Scientist: The target is a STAS domain-containing protein from Aquabacterium sp.: MTSDYALPAELTIYTIGEVHAQCLNWMKQDQAEHIRLRINAGEVTEVDAAGIQLLLSLSKSLLADHRELQLLSPSTALAAACSALGVDSLLGSPERKGAAQ

The starting binder is a nanobody: QVQLVESGGGLVQAGGSLRLSCAASGFTYRILATWWYRQAPGKEREWVAAINRSGSKTWYADSVKGRFTISRDNAKNTVYLQMNSLKPEDTAVYYCNVAYEVSGPFFGQYWGQGTQVTVSA

The two are predicted to dock like this:
């Protein structure tokens, strides 16, 4: 039984090496025919700009293979970080209507 | 050379207020977003608030919404956290974290050293 990969609680400069390797392994486990790579983001409690950069790089790599990154249930901390940096597209919605406040 | 310094912490009684500052110096690139985090003894670090570059949009954790206000003064390269109606459970070391613009499409990040806030019953 295989479940979707979940980002760890800490998505920062201190963890991005390990998280990157985990994401690459998940991409190989997930079939190439799937247009969306599903990653659970509900457990993220600490995120910095290096964490966001990793997600942007992953999204770009997937687009090169005609795939998309799909973050499932993004935590409030992750959503706020993405919105504050102006990269709401990572959250699956192109517009930030009714900003989270 | 590059510094991010939190200040304004201290001891305050429950119901009181404090204003934290996060002052940046030595950065050659524009500071974009700023976050406040806090860490109580024996607990994981938790996100508290965020502000975008212009200060036009702010975000808060549910535990502090309505009590804390994040703001910024870009002329001073300083972000503030106004903490009102403080509770003992707000006791923690408070850290700021910044994202800054690096040449090309990349973000840099920098964590401050923290400032202690202690709220007595």
């Amino acid at each position: 039984m295989t479940s979707d990969y979940a980002l760890p609680a800490e998505l920062t400069i201190y963890t991005i090496g390990e998280v990157h390797a985990q994401c690459l392994n998940w991409m190989k486990q997930d079939q190439a025919e799937h247009i969306r790579l599903r990653i659970n983001a509900g457990e993220v409690t600490e995120v910095d700009a290096a964490g966001i950069q990793l997600l942007l790089s992953l999204s770009k790599s997937l687009l090169a293979d005609h795939r998309e990154l799909q973050l499932l249930s993004p935590s409030t901390a992750l959503a706020a970080a993405c919105s504050a940096l102006g990269v709401d597209s990572l959250l699956g919605s192109p517009e930030r209507k009714g900003a989270a406040q | 050379q590059v510094q991010l310094v939190e200040s304004g912490g201290g001891l305050v009684q429950a119901g009181g207020s404090l204003r934290l500052s996060c002052a940046a110096s030595g950065f050659t690139y524009r500071i974009l977003a700023t976050w406040w985090y806090r860490q109580a003894p024996g607990k994981e670090r938790e996100w508290v608030a965020a502000i975008n570059r212009s200060g036009s949009k702010t975000w808060y954790a549910d535990s502090v919404k309505g009590r804390f206000t994040i703001s910024r003064d870009n002329a001073k390269n300083t972000v503030y956290l106004q903490m009102n109606s403080l509770k003992p459970e707000d006791t923690a070391v408070y850290y700021c974290n910044v994202a800054y613009e690096v040449s090309g499409p990349f973000f840099g990040q920098y964590w401050g050293q923290g400032t202690q806030v202690t709220v007595s019953a």

Numbering runs sequentially along each chain, without antibody conventions. How does the design sit?

Colleague: All structures and binding outcomes here are computed predictions, with nothing measured in an assay. The binder's Leu32, Ala33, Trp35, Trp47, Asn52 and Trp59 cover a largely nonpolar target helix running from Thr76 to Leu85. Its framework residues Tyr37, Arg45 and Trp111 meet the target's Glu46 to Asp48 loop, where Arg45 forms a salt bridge with Glu46. CDR3 reaches the target's Ile13, Ala49, Gln53 and Leu56.

Scientist: The opening round pairs A50E in CDR2 with P105I in CDR3. What happens?

Colleague: It is a large predicted loss. Originally, binder Ala50 grazes target Ala84, and binder Pro105 grazes target Gln53. The variant has no reliable pose. Burying a charge against a nonpolar helix could be costly, but the swaps aren't separated.

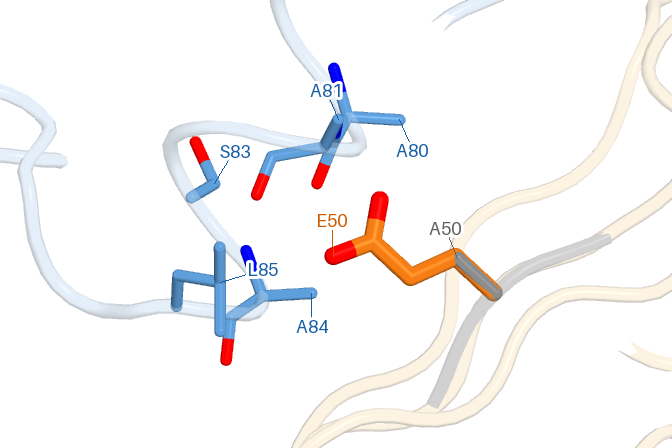
A50E laid onto the earlier pose near target Ala80, Ala84 and Leu85, with the old side chain gray, the new one orange and target residues blue. Throughout, dashed lines are the polar contacts of just the one model drawn; some don't hold up in repeat predictions, and the text doesn't count them.

Scientist: What about L32H in CDR1 with F107W in CDR3?

Colleague: Predicted affinity is higher, making this the best design so far. His32 rests on target Leu85 as leucine does. Trp107 keeps phenylalanine's backbone hydrogen bond to target Gln53 and its packing on Leu56 and Leu85, and adds Val87, while binder Ala99 eases off Leu85. The larger ring may fill this hydrophobic patch better, though either swap could contribute.

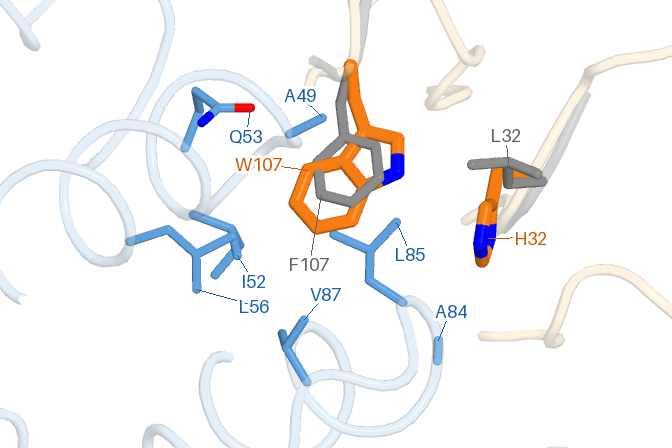
F107W and L32H with target Gln53, Leu56, Leu85 and Val87.

Scientist: And N52S in CDR2 with P105E?

Colleague: The pair is predicted to be neutral and isn't kept. Ser52 loosens asparagine's contact with target Ala84. Glu105, where proline makes little contact, gains a backbone hydrogen bond to target Gln53, packing on Leu56 and a salt bridge with Lys60. The effects may cancel, or an exposed salt bridge may add little.

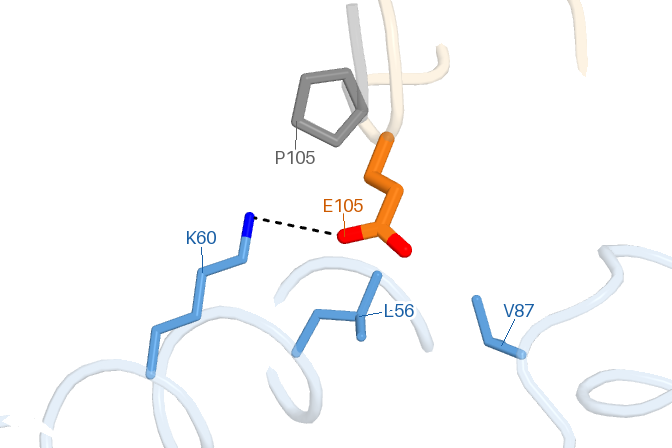
P105E with target Leu56, Lys60 and Val87.

Scientist: How do H32F and CDR3's Q109R fare?

Colleague: Predicted affinity is far lower, and the binder docks differently. Its position 32 leaves target Leu85 for Lys60, Leu63 and Ala64. Arg109 abandons glutamine's contacts with target Ile13, Asp48 and Ala49, touching Leu63 and pairing with Glu68 instead. The larger side chains may not fit the original site.

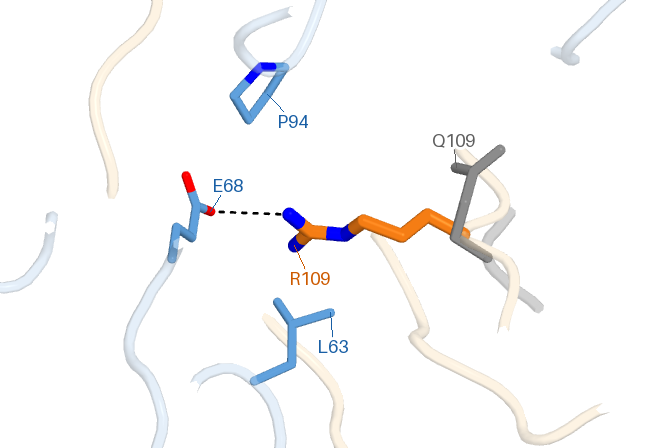
Q109R near target Leu63 and Glu68, with the old binder laid onto the new pose.

Scientist: Take W35A in CDR1, with N97T and G108N in CDR3.

Colleague: Together they are predicted to be strongly deleterious, leaving no dependable pose. Beforehand, binder Trp35 lies on target Ala81 and Leu85, Asn97 skims the target's Val47 to Ala49, and Gly108 skims Ala49. Removing the big ring plausibly leaves a cavity, although the other swaps may matter too.

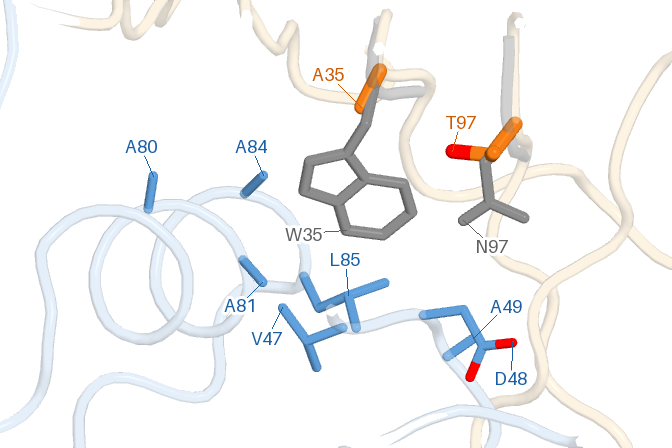
W35A and N97T laid onto the earlier pose near target Asp48, Ala49, Ala81 and Leu85.

Scientist: What do A99I and Q109N do within CDR3?

Colleague: They bring a large predicted loss. Ile99 presses on target Ala49 and Leu85, which alanine only brushes. Asn109 keeps target Asp48 and Ala49 but loses Ile13, and binder Trp111 comes off target Glu46. Added bulk at 99 might push neighboring contacts apart.

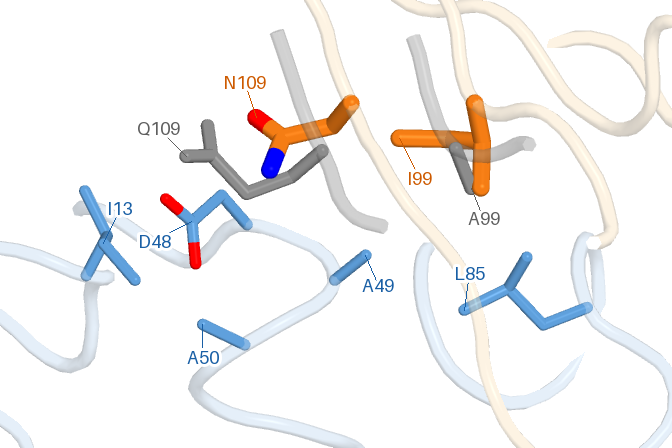
Q109N and A99I with target Ile13, Asp48, Ala49 and Leu85.

Scientist: And Q109T alone?

Colleague: That is a predicted gain, and it joins the best design so far. Thr109 keeps glutamine's packing on target Ile13 and Asp48 while giving up Ala49. The contacts alone don't explain the gain, but a short, branched side chain may sit there with less flexibility to lose.

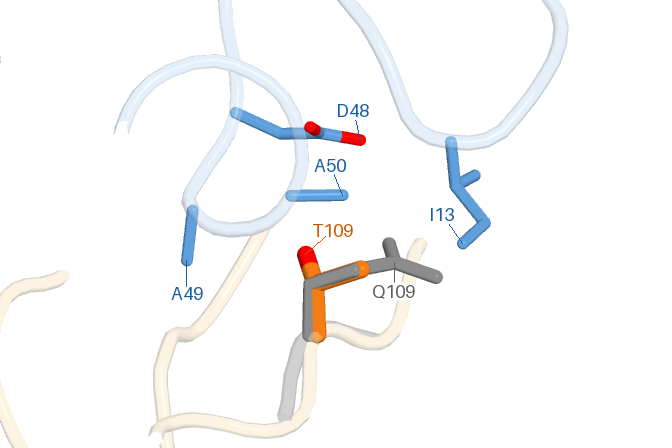
Q109T with target Ile13, Asp48 and Ala49.

Scientist: Suppose CDR3 then takes F106S and T109M.

Colleague: Predicted affinity is lower, so Thr109 stays. Ser106 loses most of phenylalanine's contact with target Gln53, while Met109 touches the same target Ile13 and Asp48 as threonine. Either the missing ring or methionine's flexibility could be responsible.

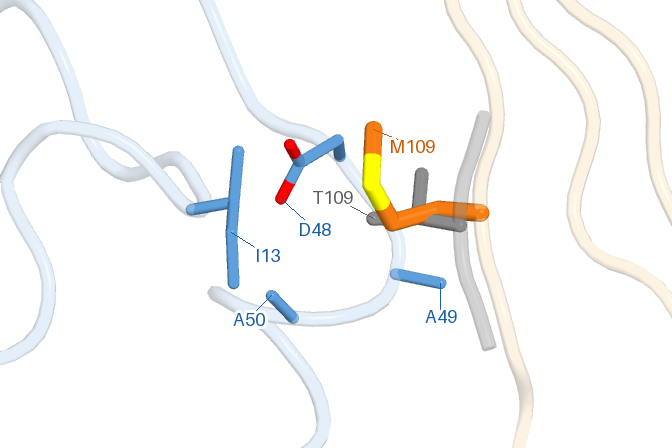
T109M with target Ile13 and Asp48.

Scientist: How about N97G with T109R?

Colleague: The predicted loss is large, and no trustworthy pose emerges. The swaps replace binder Asn97, lightly touching target Val47 and Asp48, and Thr109, seated on target Ile13 and Asp48. Arginine might seem a natural partner for aspartate, but it may be too long here, and glycine may loosen the base of CDR3.

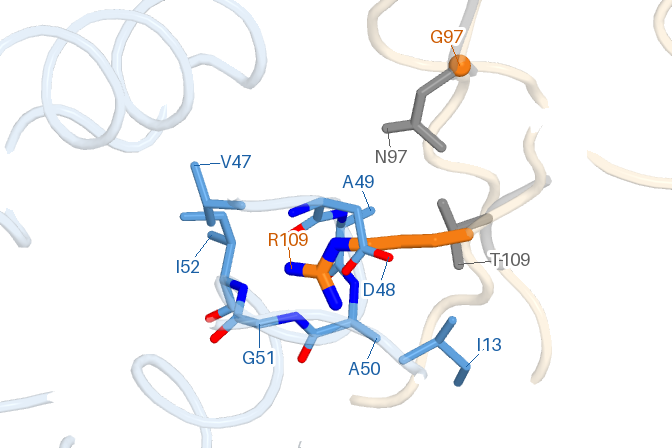
T109R and N97G laid onto the earlier pose near target Ile13, Val47 and Asp48.

Scientist: What comes of A50V and W59F in CDR2, plus F106G?

Colleague: This round is predicted to be beneficial, and all three swaps enter the best design so far. Val50 packs against target Ala80 and Ala84, where alanine only grazes Ala84. Phe59 preserves tryptophan's contacts with target Ala80, Ser83 and Ala84. Gly106 largely releases target Gln53, and binder Trp107 gains target Ile52. Valine may fill a small gap and glycine may let the loop settle, but the credit is shared.

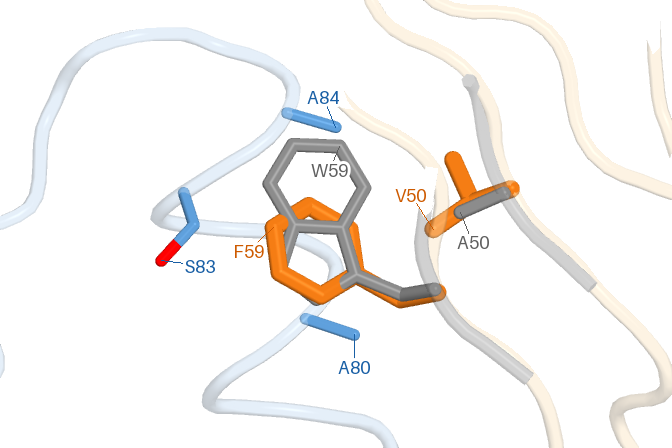
W59F and A50V with target Ala80, Ser83 and Ala84.

Scientist: Next, A33L in CDR1 and G108L in CDR3?

Colleague: Predicted affinity falls sharply. Leu33 adds target Ala81 to alanine's contacts with Ala84 and Leu85, while Leu108, like glycine, hardly reaches target Ala49. Binder Trp35 gains target Asp48, and binder Lys57 hydrogen-bonds to the target's Ser83 backbone. But Trp35 loses target Leu85, and binder Trp107 loses target Ala49 and Ile52. The extra bulk seems to unseat both rings.

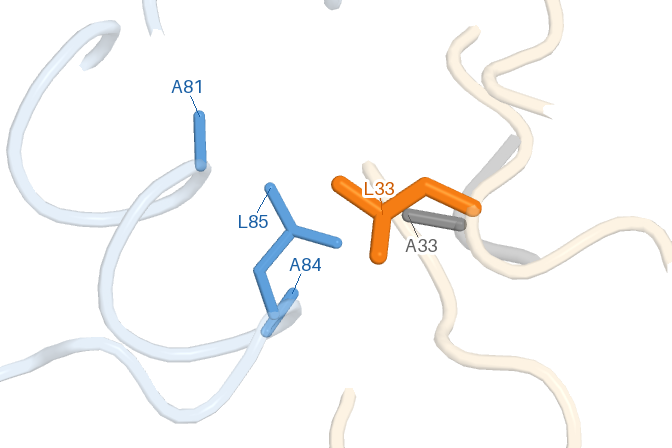
A33L with target Ala81, Ala84 and Leu85.

Scientist: And R53G in CDR2 with N97G?

Colleague: These are predicted to be deleterious. Binder Arg53 and Asn97 only brush target Ala84 and Asp48, respectively, and neither glycine holds a steady contact. Binder Trp35 gains target Ala49, but His32, Ala33 and Thr109 lose target Leu85, Ala84 and Ile13, in that order. The replaced residues may help shape their loops.

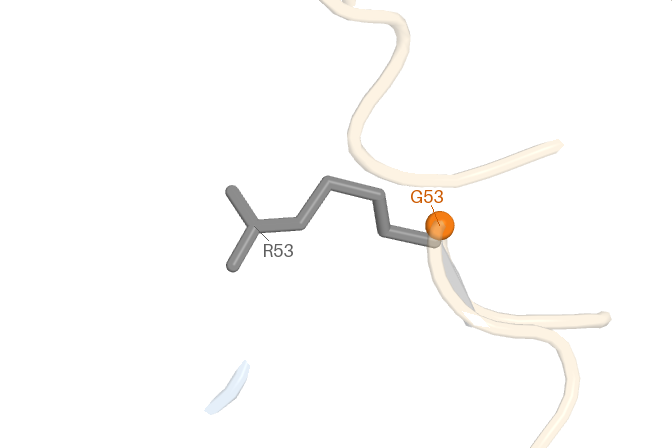
R53G, with no target residue close enough to be drawn.

Scientist: What if N52S comes with N97Y?

Colleague: The result is a large predicted loss. Ser52 still meets target Ala84. Tyr97 goes well beyond asparagine's light touch, packing on target Asp48 and hydrogen-bonding to it and to the Ala49 backbone. Binder Lys57 also forms a salt bridge with target Asp88. However, binder Thr109 loses target Ile13 and Asp48, and binder Trp111 loses target Tyr14. Tyrosine may win its bonds by displacing more useful packing.

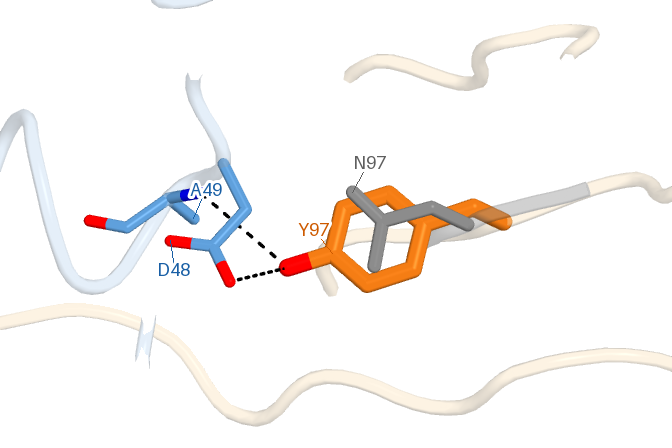
N97Y with target Asp48 and Ala49.

Scientist: How does V50W do with T109M?

Colleague: Predicted affinity is much lower, with no credible pose. Binder Val50 already sits against target Ala80 and Ala84, so tryptophan may have no room. Methionine also replaces the threonine on target Ile13 and Asp48, so the cause is uncertain.

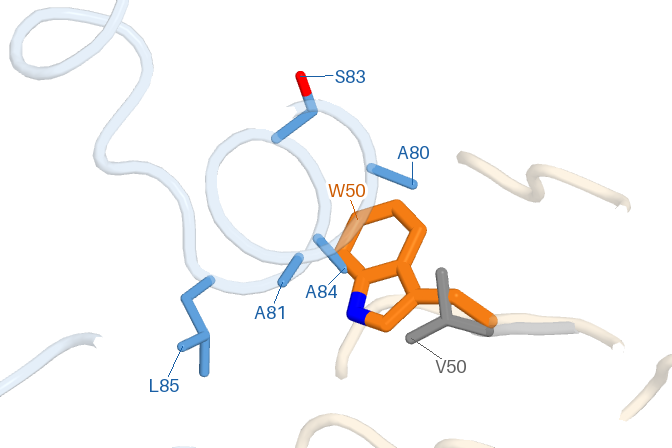
V50W laid onto the earlier pose near target Ala80 and Ala84.

Scientist: And T109N by itself?

Colleague: It gives a predicted loss. Asn109 keeps packing on target Asp48 and adds a hydrogen bond to it, but loses Ile13. Binder Trp111 also loses target Tyr14 and Glu46. Threonine's compact, partly nonpolar shape appears to be worth more than that bond.

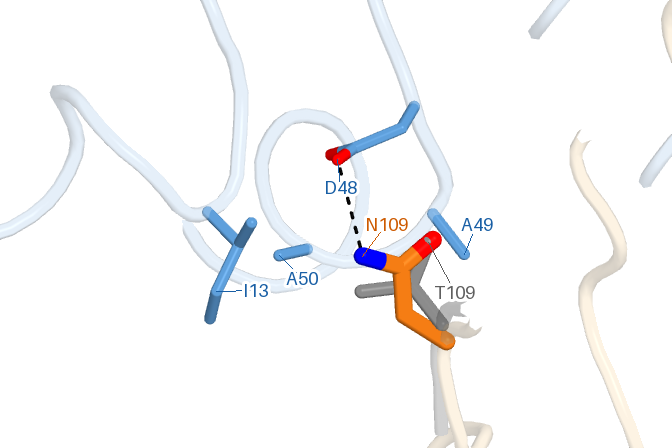
T109N with target Ile13 and Asp48.

Scientist: What about F59L with A99S?

Colleague: That pair is predicted to be strongly deleterious, and the binder's placement becomes uncertain. Leucine replaces the flat ring covering target Ala80, Ser83 and Ala84, while serine puts a hydroxyl where alanine skims target Ala49 and Leu85. Lost coverage or an unpaired polar group could explain it.

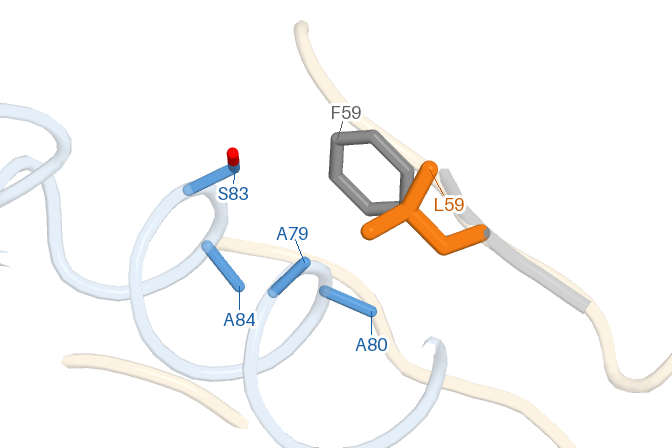
F59L laid onto the earlier pose near target Ala80, Ser83 and Ala84.

Scientist: And W35I alone?

Colleague: Predicted affinity drops steeply, and no convincing pose remains. Binder Trp35 spans target Ala81 and Leu85. Isoleucine is also hydrophobic, so the ring's size and flatness probably matter, consistent with the earlier round containing W35A.

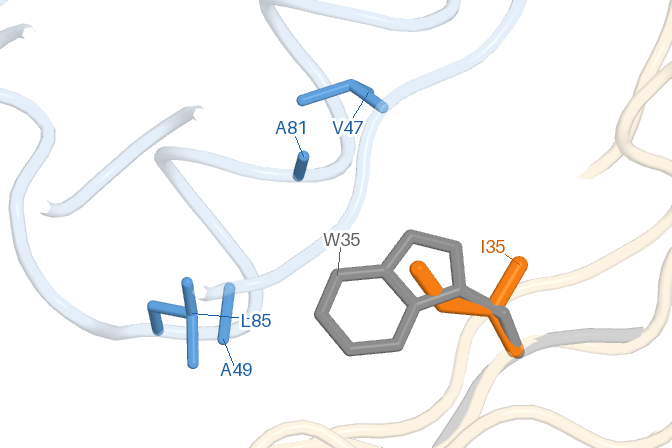
W35I laid onto the earlier pose near target Ala81 and Leu85.

Scientist: Which design comes out best overall?

Colleague: The one carrying L32H, A50V, W59F, F106G, F107W and Q109T. Its predicted affinity is far higher than the starting design's, and its modelled interface is confident.

Its sequence is: QVQLVESGGGLVQAGGSLRLSCAASGFTYRIHATWWYRQAPGKEREWVAVINRSGSKTFYADSVKGRFTISRDNAKNTVYLQMNSLKPEDTAVYYCNVAYEVSGPGWGTYWGQGTQVTVSA

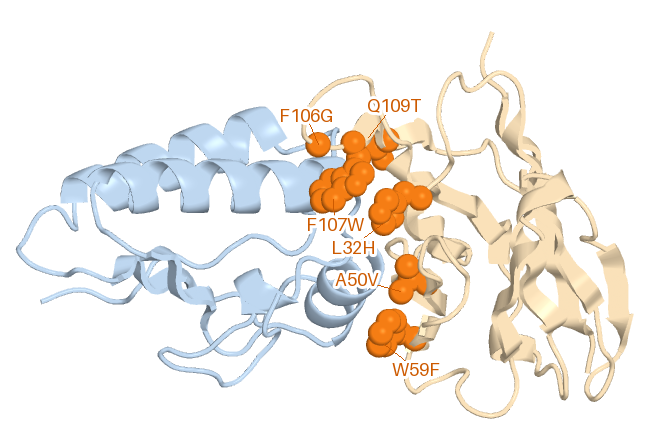
The whole final complex, with the target pale blue, the binder pale orange and side chains that differ from the start as orange spheres.

Scientist: So what does this target want from a binder?

Colleague: The predictions favor broad aromatic rings on its nonpolar helices. Binder Trp35 covers target Ala81 and Leu85, Phe59 covers Ala80, Ser83 and Ala84, and Trp107 reaches Ala49, Ile52, Leu56, Leu85 and Val87. Among these rings, they favor compact binder residues: Ala33, Val50, Ala99 and Gly108, along with His32 and Asn97, though the evidence for these comes from combined swaps. At binder position 109, single swaps favor threonine against target Ile13 and Asp48 over glutamine or asparagine.

The binder's framework contacts persist from start to finish, untested by swaps: Trp47 on the target helix, and Tyr37, Arg45 and Trp111 on the acidic loop. The predictions argue against shrinking Trp35, crowding the small positions, placing charge at 50 or long side chains at 109, and trading established packing for an extra hydrogen bond or salt bridge.